A seminar walk through a computed binder for a DUF1642 domain protein

Our target is a DUF1642 domain-containing protein from Ligilactobacillus salivarius, and the stretch we use may be only one domain of it. The binder is a small helical protein of 91 residues. No laboratory measurements enter this story: the structures and the effects on binding are all computational predictions.

The target's sequence is: MKINKRVLNKRRIECGDVIKVVYNGESAYEEYWFVIKELGGKRYHAVDIATGVAGISADTPSEIEAILCGDAIVDWGIVDAEIDVSN

The starting design, our first reference, is: SREEYERVRGKIYIFLDMLFFLLKKIGFGGMDLFDRLKDALNEGDIDEALERLEEIYVSLVDKLSPEYRDEFIEIYENMREYLIMLRELAQ

Folding the sequences together gives this model.
Amino acid sequence: MKINKRVLNKRRIECGDVIKVVYNGESAYEEYWFVIKELGGKRYHAVDIATGVAGISADTPSEIEAILCGDAIVDWGIVDAEIDVSN
Amino acid sequence: SREEYERVRGKIYIFLDMLFFLLKKIGFGGMDLFDRLKDALNEGDIDEALERLEEIYVSLVDKLSPEYRDEFIEIYENMREYLIMLRELAQ
């Protein structure tokens, strides 16, 4: 996956979005979350792209945004992401 | 390594935020336990954090509707797993 890390768009989160998340801390490390929606349900999930570990689950995109605005995260935004399926 | 420690610690705070929003949705009256958990994490006292988390779990798990209970158990299990990892990384 190729990600344009310099563009942080804070528009409404939608299923299929990739979110760059910068954590509060000495190293200010960053992750990328992929937003999915449960089949047949209302719940959303944000999954760490690098590990596949479920990050958060929420009833609405607004709840995801509230978590992203919490104390643990210093900055976040929707990024342009591209999947390269060539070898 | 210190980078791994900080990454695991960051994950724990995400789950802490998720727990906070769940406790608010259900009107949990024991927010002092939540505050003690947060304080333990801020102080780096991982064993105390594990104890406070267990106290919250025991207080709520049998009192929640099935839908909220599933959400709560998921948050609890993830926080517990990451706290154990954090403790290992702190050694």

In the starting model, the binder's first helix does most of the work. Its Ile14 sits among the target's Tyr23, Trp33, Ile67 and Ile73, while Met18 touches Ile56 and Ser57, and Phe21 lies against Ala66 and Ile67. Charged residues surround this greasy strip. The binder's Lys11 forms salt bridges with the target's Glu31 and Asp48, Lys25 does the same with Asp59 and Glu63, and Arg2 pairs with Glu26. Arg7 rests on Tyr29. Glu6 hydrogen-bonds to Ser27, though it also sits near Glu26, which has the same negative charge. Further along the chain, Lys38 in helix 2 bridges to Asp71, and Glu71 in helix 4 bridges to Arg43.

The first mutant carries Ile14Leu, in the middle of the greasy strip. Its predicted affinity is much higher than that of the starting design, so it becomes the reference. The old Ile14 touches Tyr23, Trp33, Ile67 and Ile73 on the target; the new Leu14 keeps Tyr23 and Trp33 but trades the other two for Ile56 and Ala72. Leucine and isoleucine are equally greasy and equal in size, so the likely difference is shape, with leucine's branch placed further from the backbone. Nearby, the binder's Asp17 now reaches the target's Gly70 and hydrogen-bonds to the backbone of Asp71, while Lys11 loses its bridge to Asp48.

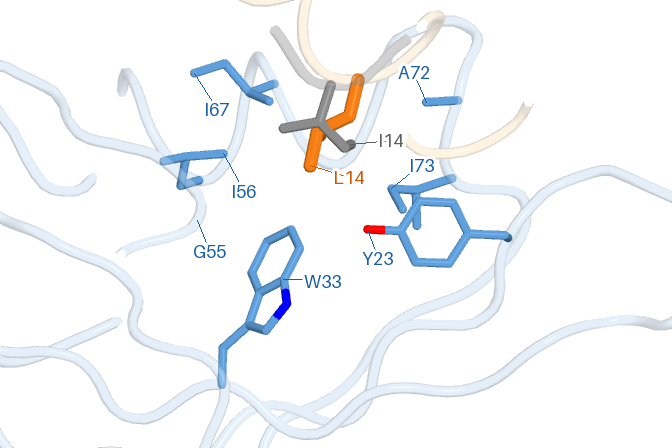
Close-up of Ile14Leu, with the old side chain in gray, the new one in orange and target residues including Tyr23, Trp33, Ile56, Ile67 and Ala72 in blue. Here and below, any dashes link polar atoms that lie close in one sampled model; the discussion ignores those that don't recur across predictions.

The next mutant has Lys11Arg, on the same helix. The calculation sees essentially no change, and the reference stays. Lys11 bridges to the target's Glu31; Arg11 holds that bridge and adds one to Asp48, while Leu14 loses its touch on Tyr23. Both side chains are positive, which probably explains why either serves beside these acidic residues.

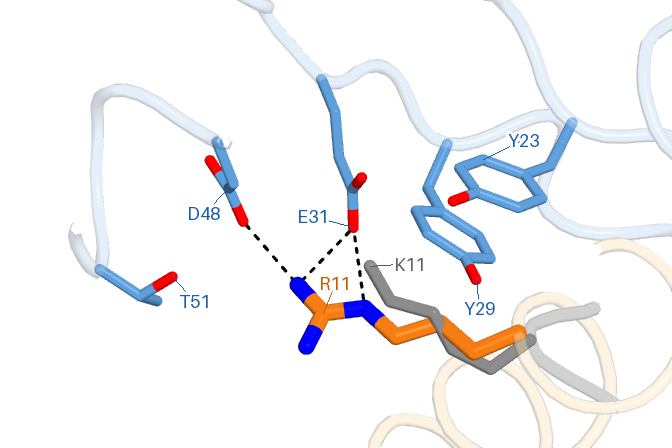
Close-up of Lys11Arg, with the target's Tyr23, Tyr29, Glu31, Asp48 and Thr51 drawn.

Now Lys11Arg comes together with Glu71Gln, a mutation in helix 4. This double mutant scores about level with the reference, which again stays. Arg11 bridges to Glu31 and Asp48 and also hydrogen-bonds to the target's Tyr23. At position 71, the salt bridge from Glu to the target's Arg43 gives way to a hydrogen bond and side-chain contact from Gln. Leu14 again loses Tyr23. An uncharged amide can still hydrogen-bond to arginine, so the partner is kept even though the charge pairing is gone.

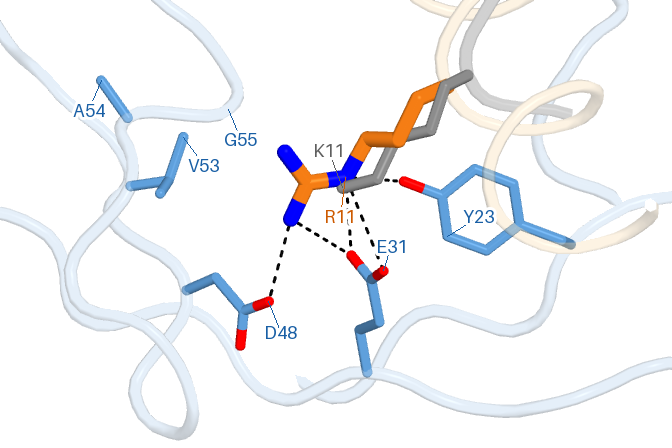
Close-up of Lys11Arg from the double mutant, with the target's Tyr23, Glu31, Asp48, Val53, Ala54 and Gly55 drawn.

Phe20Ser and Lys24Asn arrive as a pair, one turn apart on helix 1. The pair is favored by the calculation, by a clear margin, and this mutant becomes the reference. Neither position has a steady contact with the target before or after the change, so the interface doesn't explain the gain. Nor can we say which of the two mutations matters.

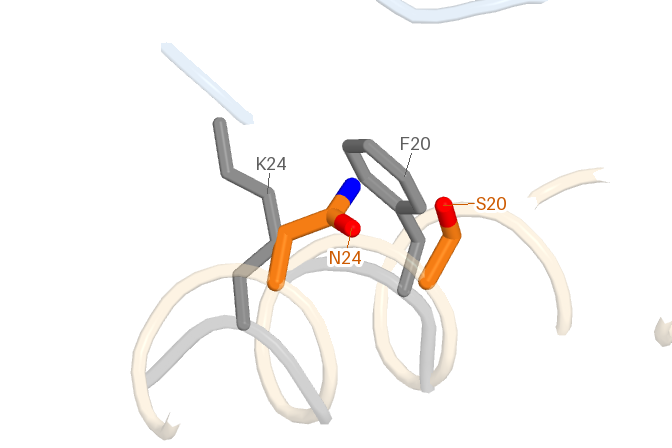
Close-up of Phe20Ser and Lys24Asn, with no target residue close enough to be drawn.

The next mutant changes a residue that does touch the target: Asp17Ser. It is predicted to be strongly harmful, and the reference stays. In the reference, Asp17 lies against the target's Gly70 and Asp71 and hydrogen-bonds to the backbone of Asp71 and Ala72, despite sitting near the negative charge of Asp71. With Ser17 the model doesn't settle on a trustworthy arrangement, so there are no new contacts to read. Serine is polar too, but it is shorter and uncharged, and probably can't replace what aspartate does here.

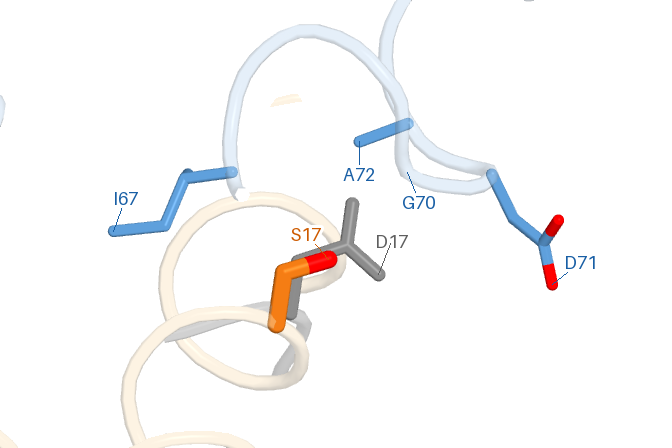
Close-up of Asp17Ser, with the target's Ile67, Gly70, Asp71 and Ala72 drawn.

Lys11Arg returns, this time on the newer reference. It is predicted to be harmless, with no real gain, so the lysine remains. Lys11 now hydrogen-bonds to the target's Tyr23 and bridges to Glu31. Arg11 does both and adds the bridge to Asp48. As before, the extra bridge brings no predicted benefit; a positive charge of either kind seems to be enough.

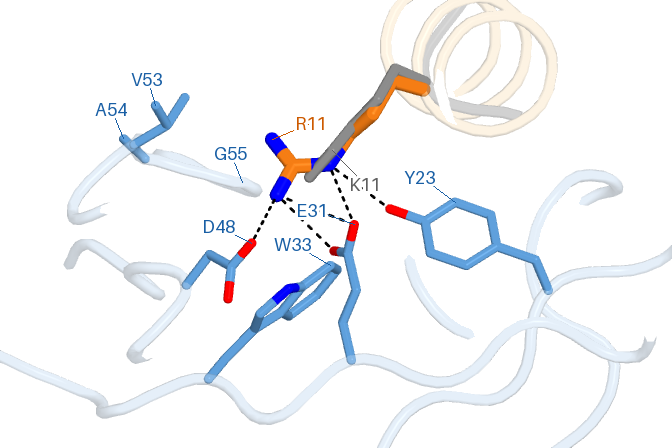
Close-up of Lys11Arg on the newer reference, with target residues including Tyr23, Glu31, Trp33 and Asp48 drawn.

Two lysines change together in the next mutant, Lys11Glu and Lys25Trp. It scores far below the reference and is set aside. Lys11 holds Tyr23 and Glu31, and Lys25 bridges to the target's Asp59 and Glu63. The mutant yields no dependable pose. A plausible reason is charge: glutamate would bring a negative group towards Glu31, and tryptophan cannot pair with two acids. The trial doesn't tell us how the damage divides between them.

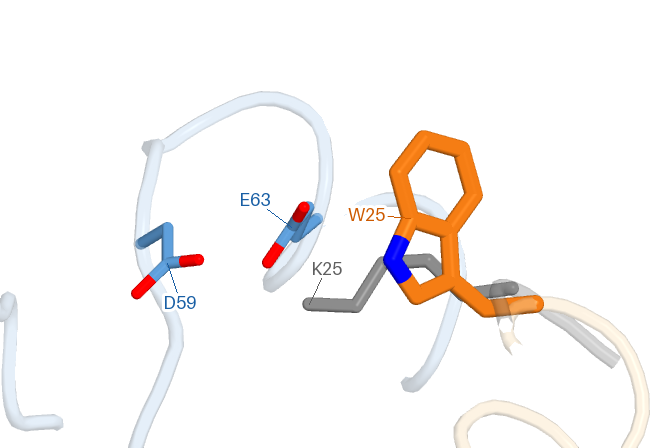
Close-up of Lys25Trp, laid onto the earlier design's pose, with the target's Asp59 and Glu63 drawn.

Tyr13Met and Phe21Met put two methionines on helix 1. Predicted affinity is much lower, so the reference holds. Met13 still touches the target's Ala72, as Tyr13 does. Met21 keeps Glu63 and Ile67 but loses Ala66, and Asp17, itself unchanged, loses its contacts with Gly70 and Asp71. Methionine is greasy but lacks an aromatic ring, which may matter at either position; the pair cannot separate them.

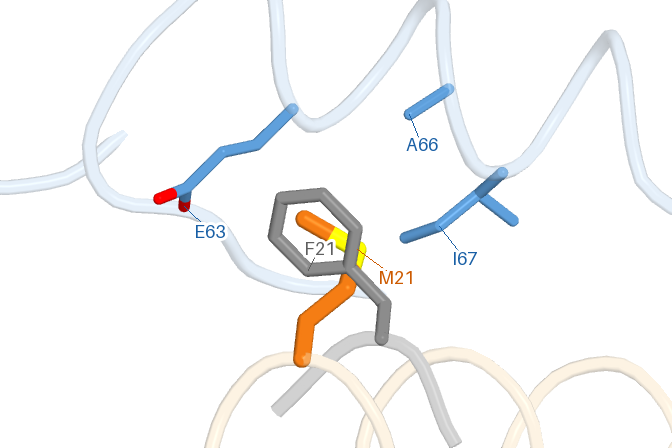
Close-up of Phe21Met, with the target's Glu63, Ala66 and Ile67 drawn.

Phe21Asp tests position 21 by itself. The mutation is heavily disfavored by the calculation, and Phe21 stays. The phenylalanine rests against the target's Glu63, Ala66 and Ile67; with aspartate, no reliable pose emerges. The likely reason is that a small, charged group is a poor match for Ala66 and Ile67, and its negative charge is unwelcome near Glu63.

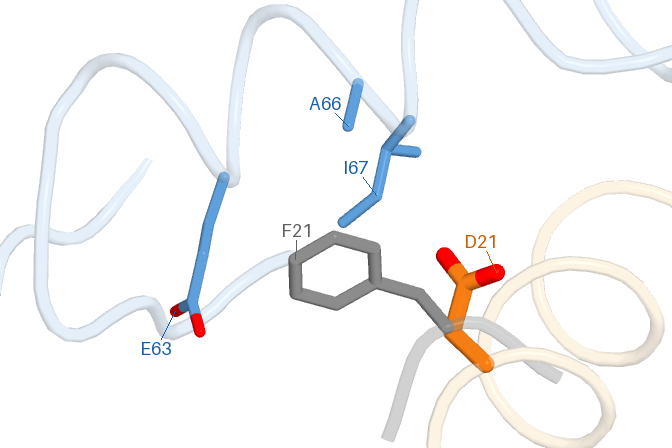
Close-up of Phe21Asp, with the target's Glu63, Ala66 and Ile67 drawn.

Near the start of the helix comes Arg2Ile. The result is close to a tie, and the reference is kept. Arg2 bridges to the target's Glu26 in the starting model, but in the current reference it has no steady contact, and Ile2 has none either. With no contact to lose, a neutral result is unsurprising.

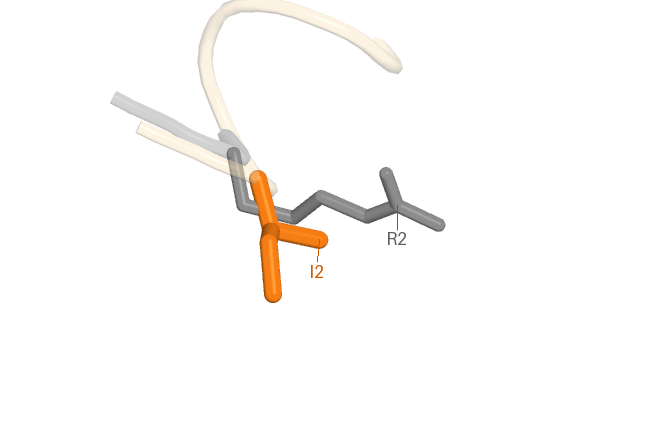
Close-up of Arg2Ile, with no target residue close enough to be drawn.

Arg7Lys and Asp17Tyr are made together. This mutant is predicted to be very harmful and goes no further. Arg7 lies on the target's Tyr29, and Asp17 has its contacts around Gly70, Asp71 and Ala72; the mutant gives no confident arrangement for either new side chain. Tyrosine is much bulkier than aspartate and has no charge, so it is a likely source of trouble, especially as Asp17Ser fails alone. What Arg7Lys contributes remains unknown.

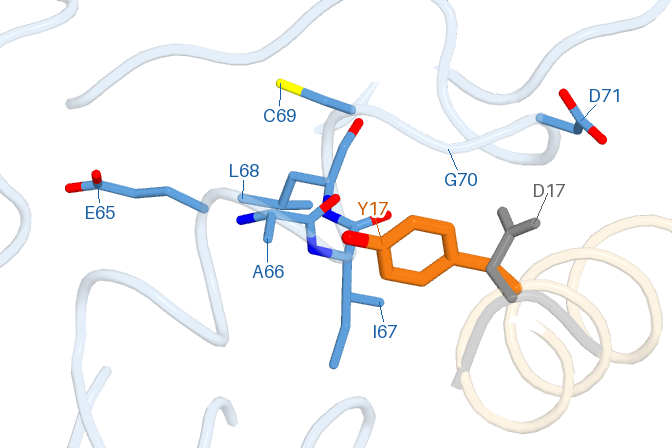
Close-up of Asp17Tyr, laid onto the earlier design's pose, with target residues including Ile67, Gly70 and Asp71 drawn.

Glu71Gln now appears without Lys11Arg. Here predicted affinity is plainly higher, and the mutant becomes the reference. Once more, the salt bridge to the target's Arg43 is replaced by a hydrogen bond and side-chain contact. Leu14 also gains Gly55, while the binder's Glu67 comes near the target's Asp59, a pairing of like charges. Perhaps a neutral side chain suits a spot where Arg43 and Asp59 place opposite charges close by. The earlier double mutant showed no such gain, on an older reference and with Arg11 present, so the benefit may depend on its surroundings.

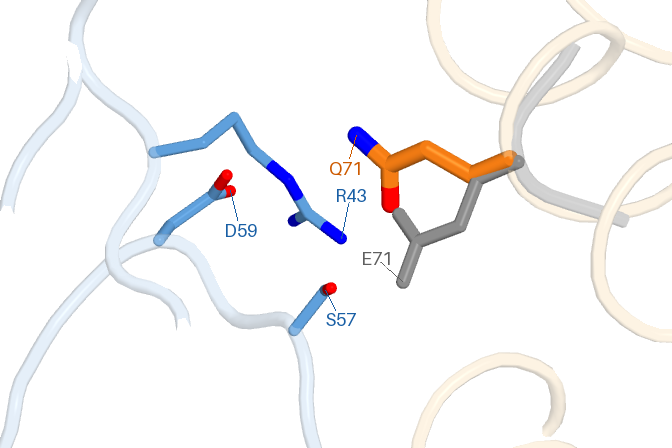
Close-up of Glu71Gln, with the target's Arg43, Ser57 and Asp59 drawn.

Next, Phe15His in helix 1 is paired with Lys38Arg in helix 2. The pair scores clearly above the reference and is carried forward. Position 15 has no steady target contact with either residue. Lys38 bridges to the target's Asp71, and Arg38, though still positive, makes no steady contact. The one visible interface change is therefore a loss, which doesn't explain the gain, and the credit cannot be assigned to either mutation.

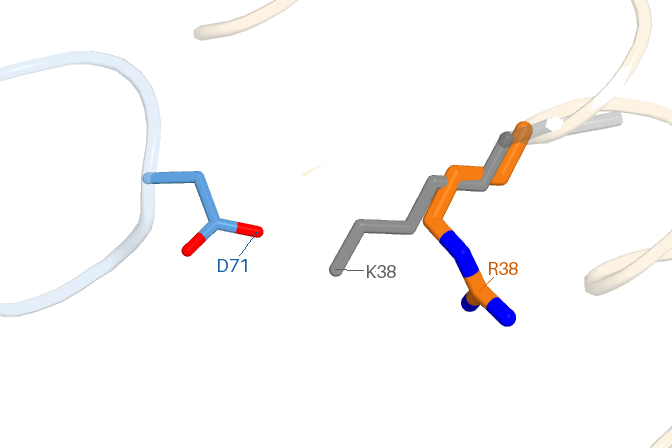
Close-up of Lys38Arg, with the target's Asp71 drawn.

Leu14Tyr and Asp17Arg change two neighbors in the heart of the interface. Predicted affinity falls sharply, and the reference remains. Leu14 touches the target's Trp33, Gly55, Ile56, Ala72 and Ile73, while Asp17 holds the backbone of Asp71 and Ala72. No trustworthy pose survives. Tyrosine is larger than leucine and may not fit among so many neighbors. Arginine would bring a charge opposite to that of Asp71, yet this doesn't rescue the mutant.

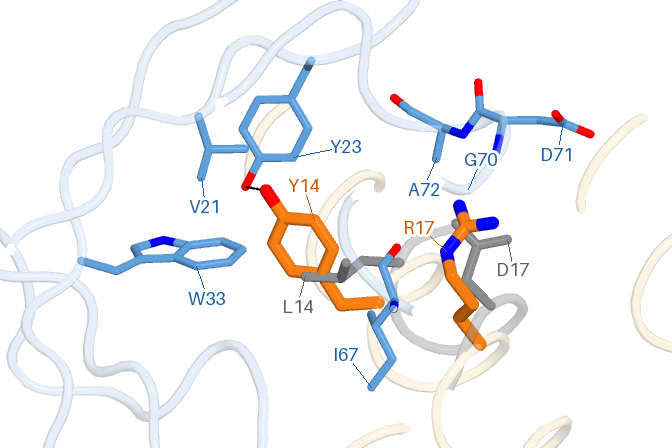
Close-up of Leu14Tyr and Asp17Arg, with target residues including Tyr23, Trp33, Ile67, Gly70, Asp71 and Ala72 drawn.

Asp17Glu is the gentlest change at this position, keeping the negative charge. Even so, it is predicted to be severely harmful, and Asp17 stays. Glu17 touches the target's Ile67 and remains near Asp71, but the contact with Gly70 and the hydrogen bonds to the backbone of Asp71 and Ala72 are gone. Met18 also loses Ile67. The side chain is only slightly longer, so length probably matters here as well as charge.

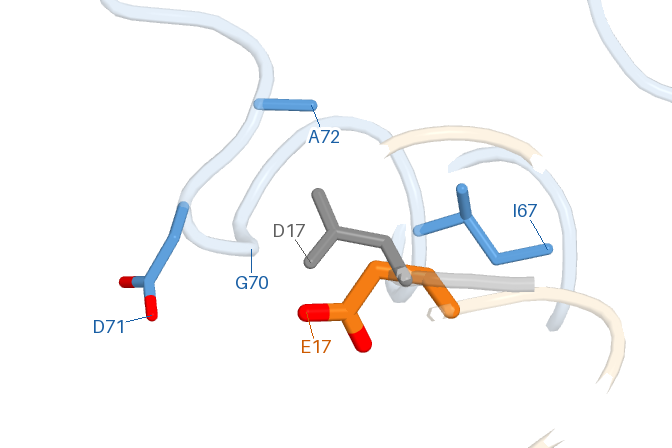
Close-up of Asp17Glu, with the target's Ile67, Gly70, Asp71 and Ala72 drawn.

Glu3Ser sits back near the start of helix 1. The calculation barely distinguishes it from the reference, which is kept. Neither Glu3 nor Ser3 has a steady target contact, which fits a neutral result.

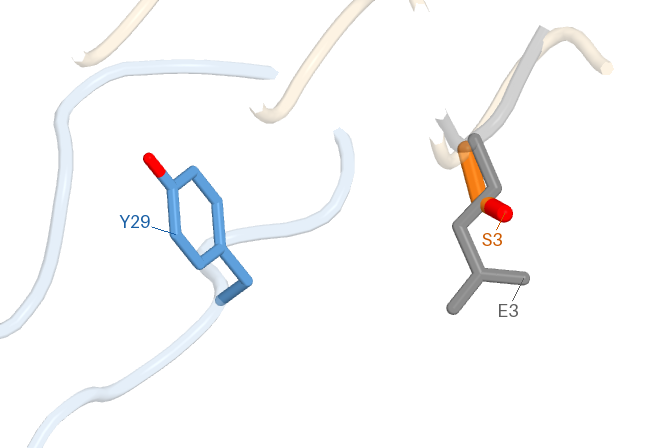
Close-up of Glu3Ser, with the target's Tyr29 drawn.

That was the last mutant, so the best design overall is the one carrying Ile14Leu, Phe20Ser, Lys24Asn, Glu71Gln, Phe15His and Lys38Arg. Its predicted affinity is far higher than that of the starting design, and its modelled interface is confident.

The final design is: SREEYERVRGKIYLHLDMLSFLLNKIGFGGMDLFDRLRDALNEGDIDEALERLEEIYVSLVDKLSPEYRDQFIEIYENMREYLIMLRELAQ

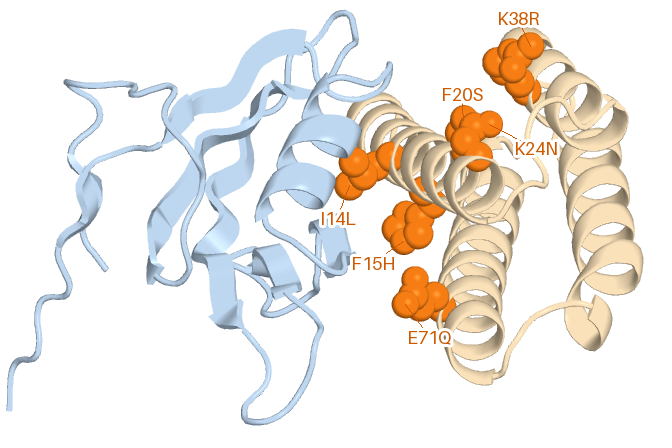
The whole final complex, with the target in pale blue, the binder in pale orange and the side chains that differ from the start as orange spheres.

So what does this target want from a binder? The predictions favor a first helix with a greasy strip and a few well-placed charges. Leucine is the best residue seen at position 14, among Trp33, Gly55, Ile56, Ala72 and Ile73 of the target. Position 21 wants a greasy side chain, with phenylalanine the safest choice: aspartate fails alone, and methionine fails only in company. Position 17 wants aspartate specifically, for the backbone of Asp71 and Ala72. Serine and glutamate each fail there alone, and tyrosine and arginine fail within pairs.

Position 11 accepts lysine or arginine beside Tyr23 and Glu31, and keeping Lys25 near Asp59 and Glu63 looks sensible, though its replacement was only tried alongside Lys11Glu. At position 71, glutamine beside Arg43 is helpful or at least harmless. Positions 2 and 3 tolerate change. The gains from the pairs at 20 and 24, and at 15 and 38, are worth keeping as pairs, since nothing shows which member matters. Above all, the predictions advise against disturbing Asp17, placing a charge at position 21, or counting on an extra salt bridge to improve the design.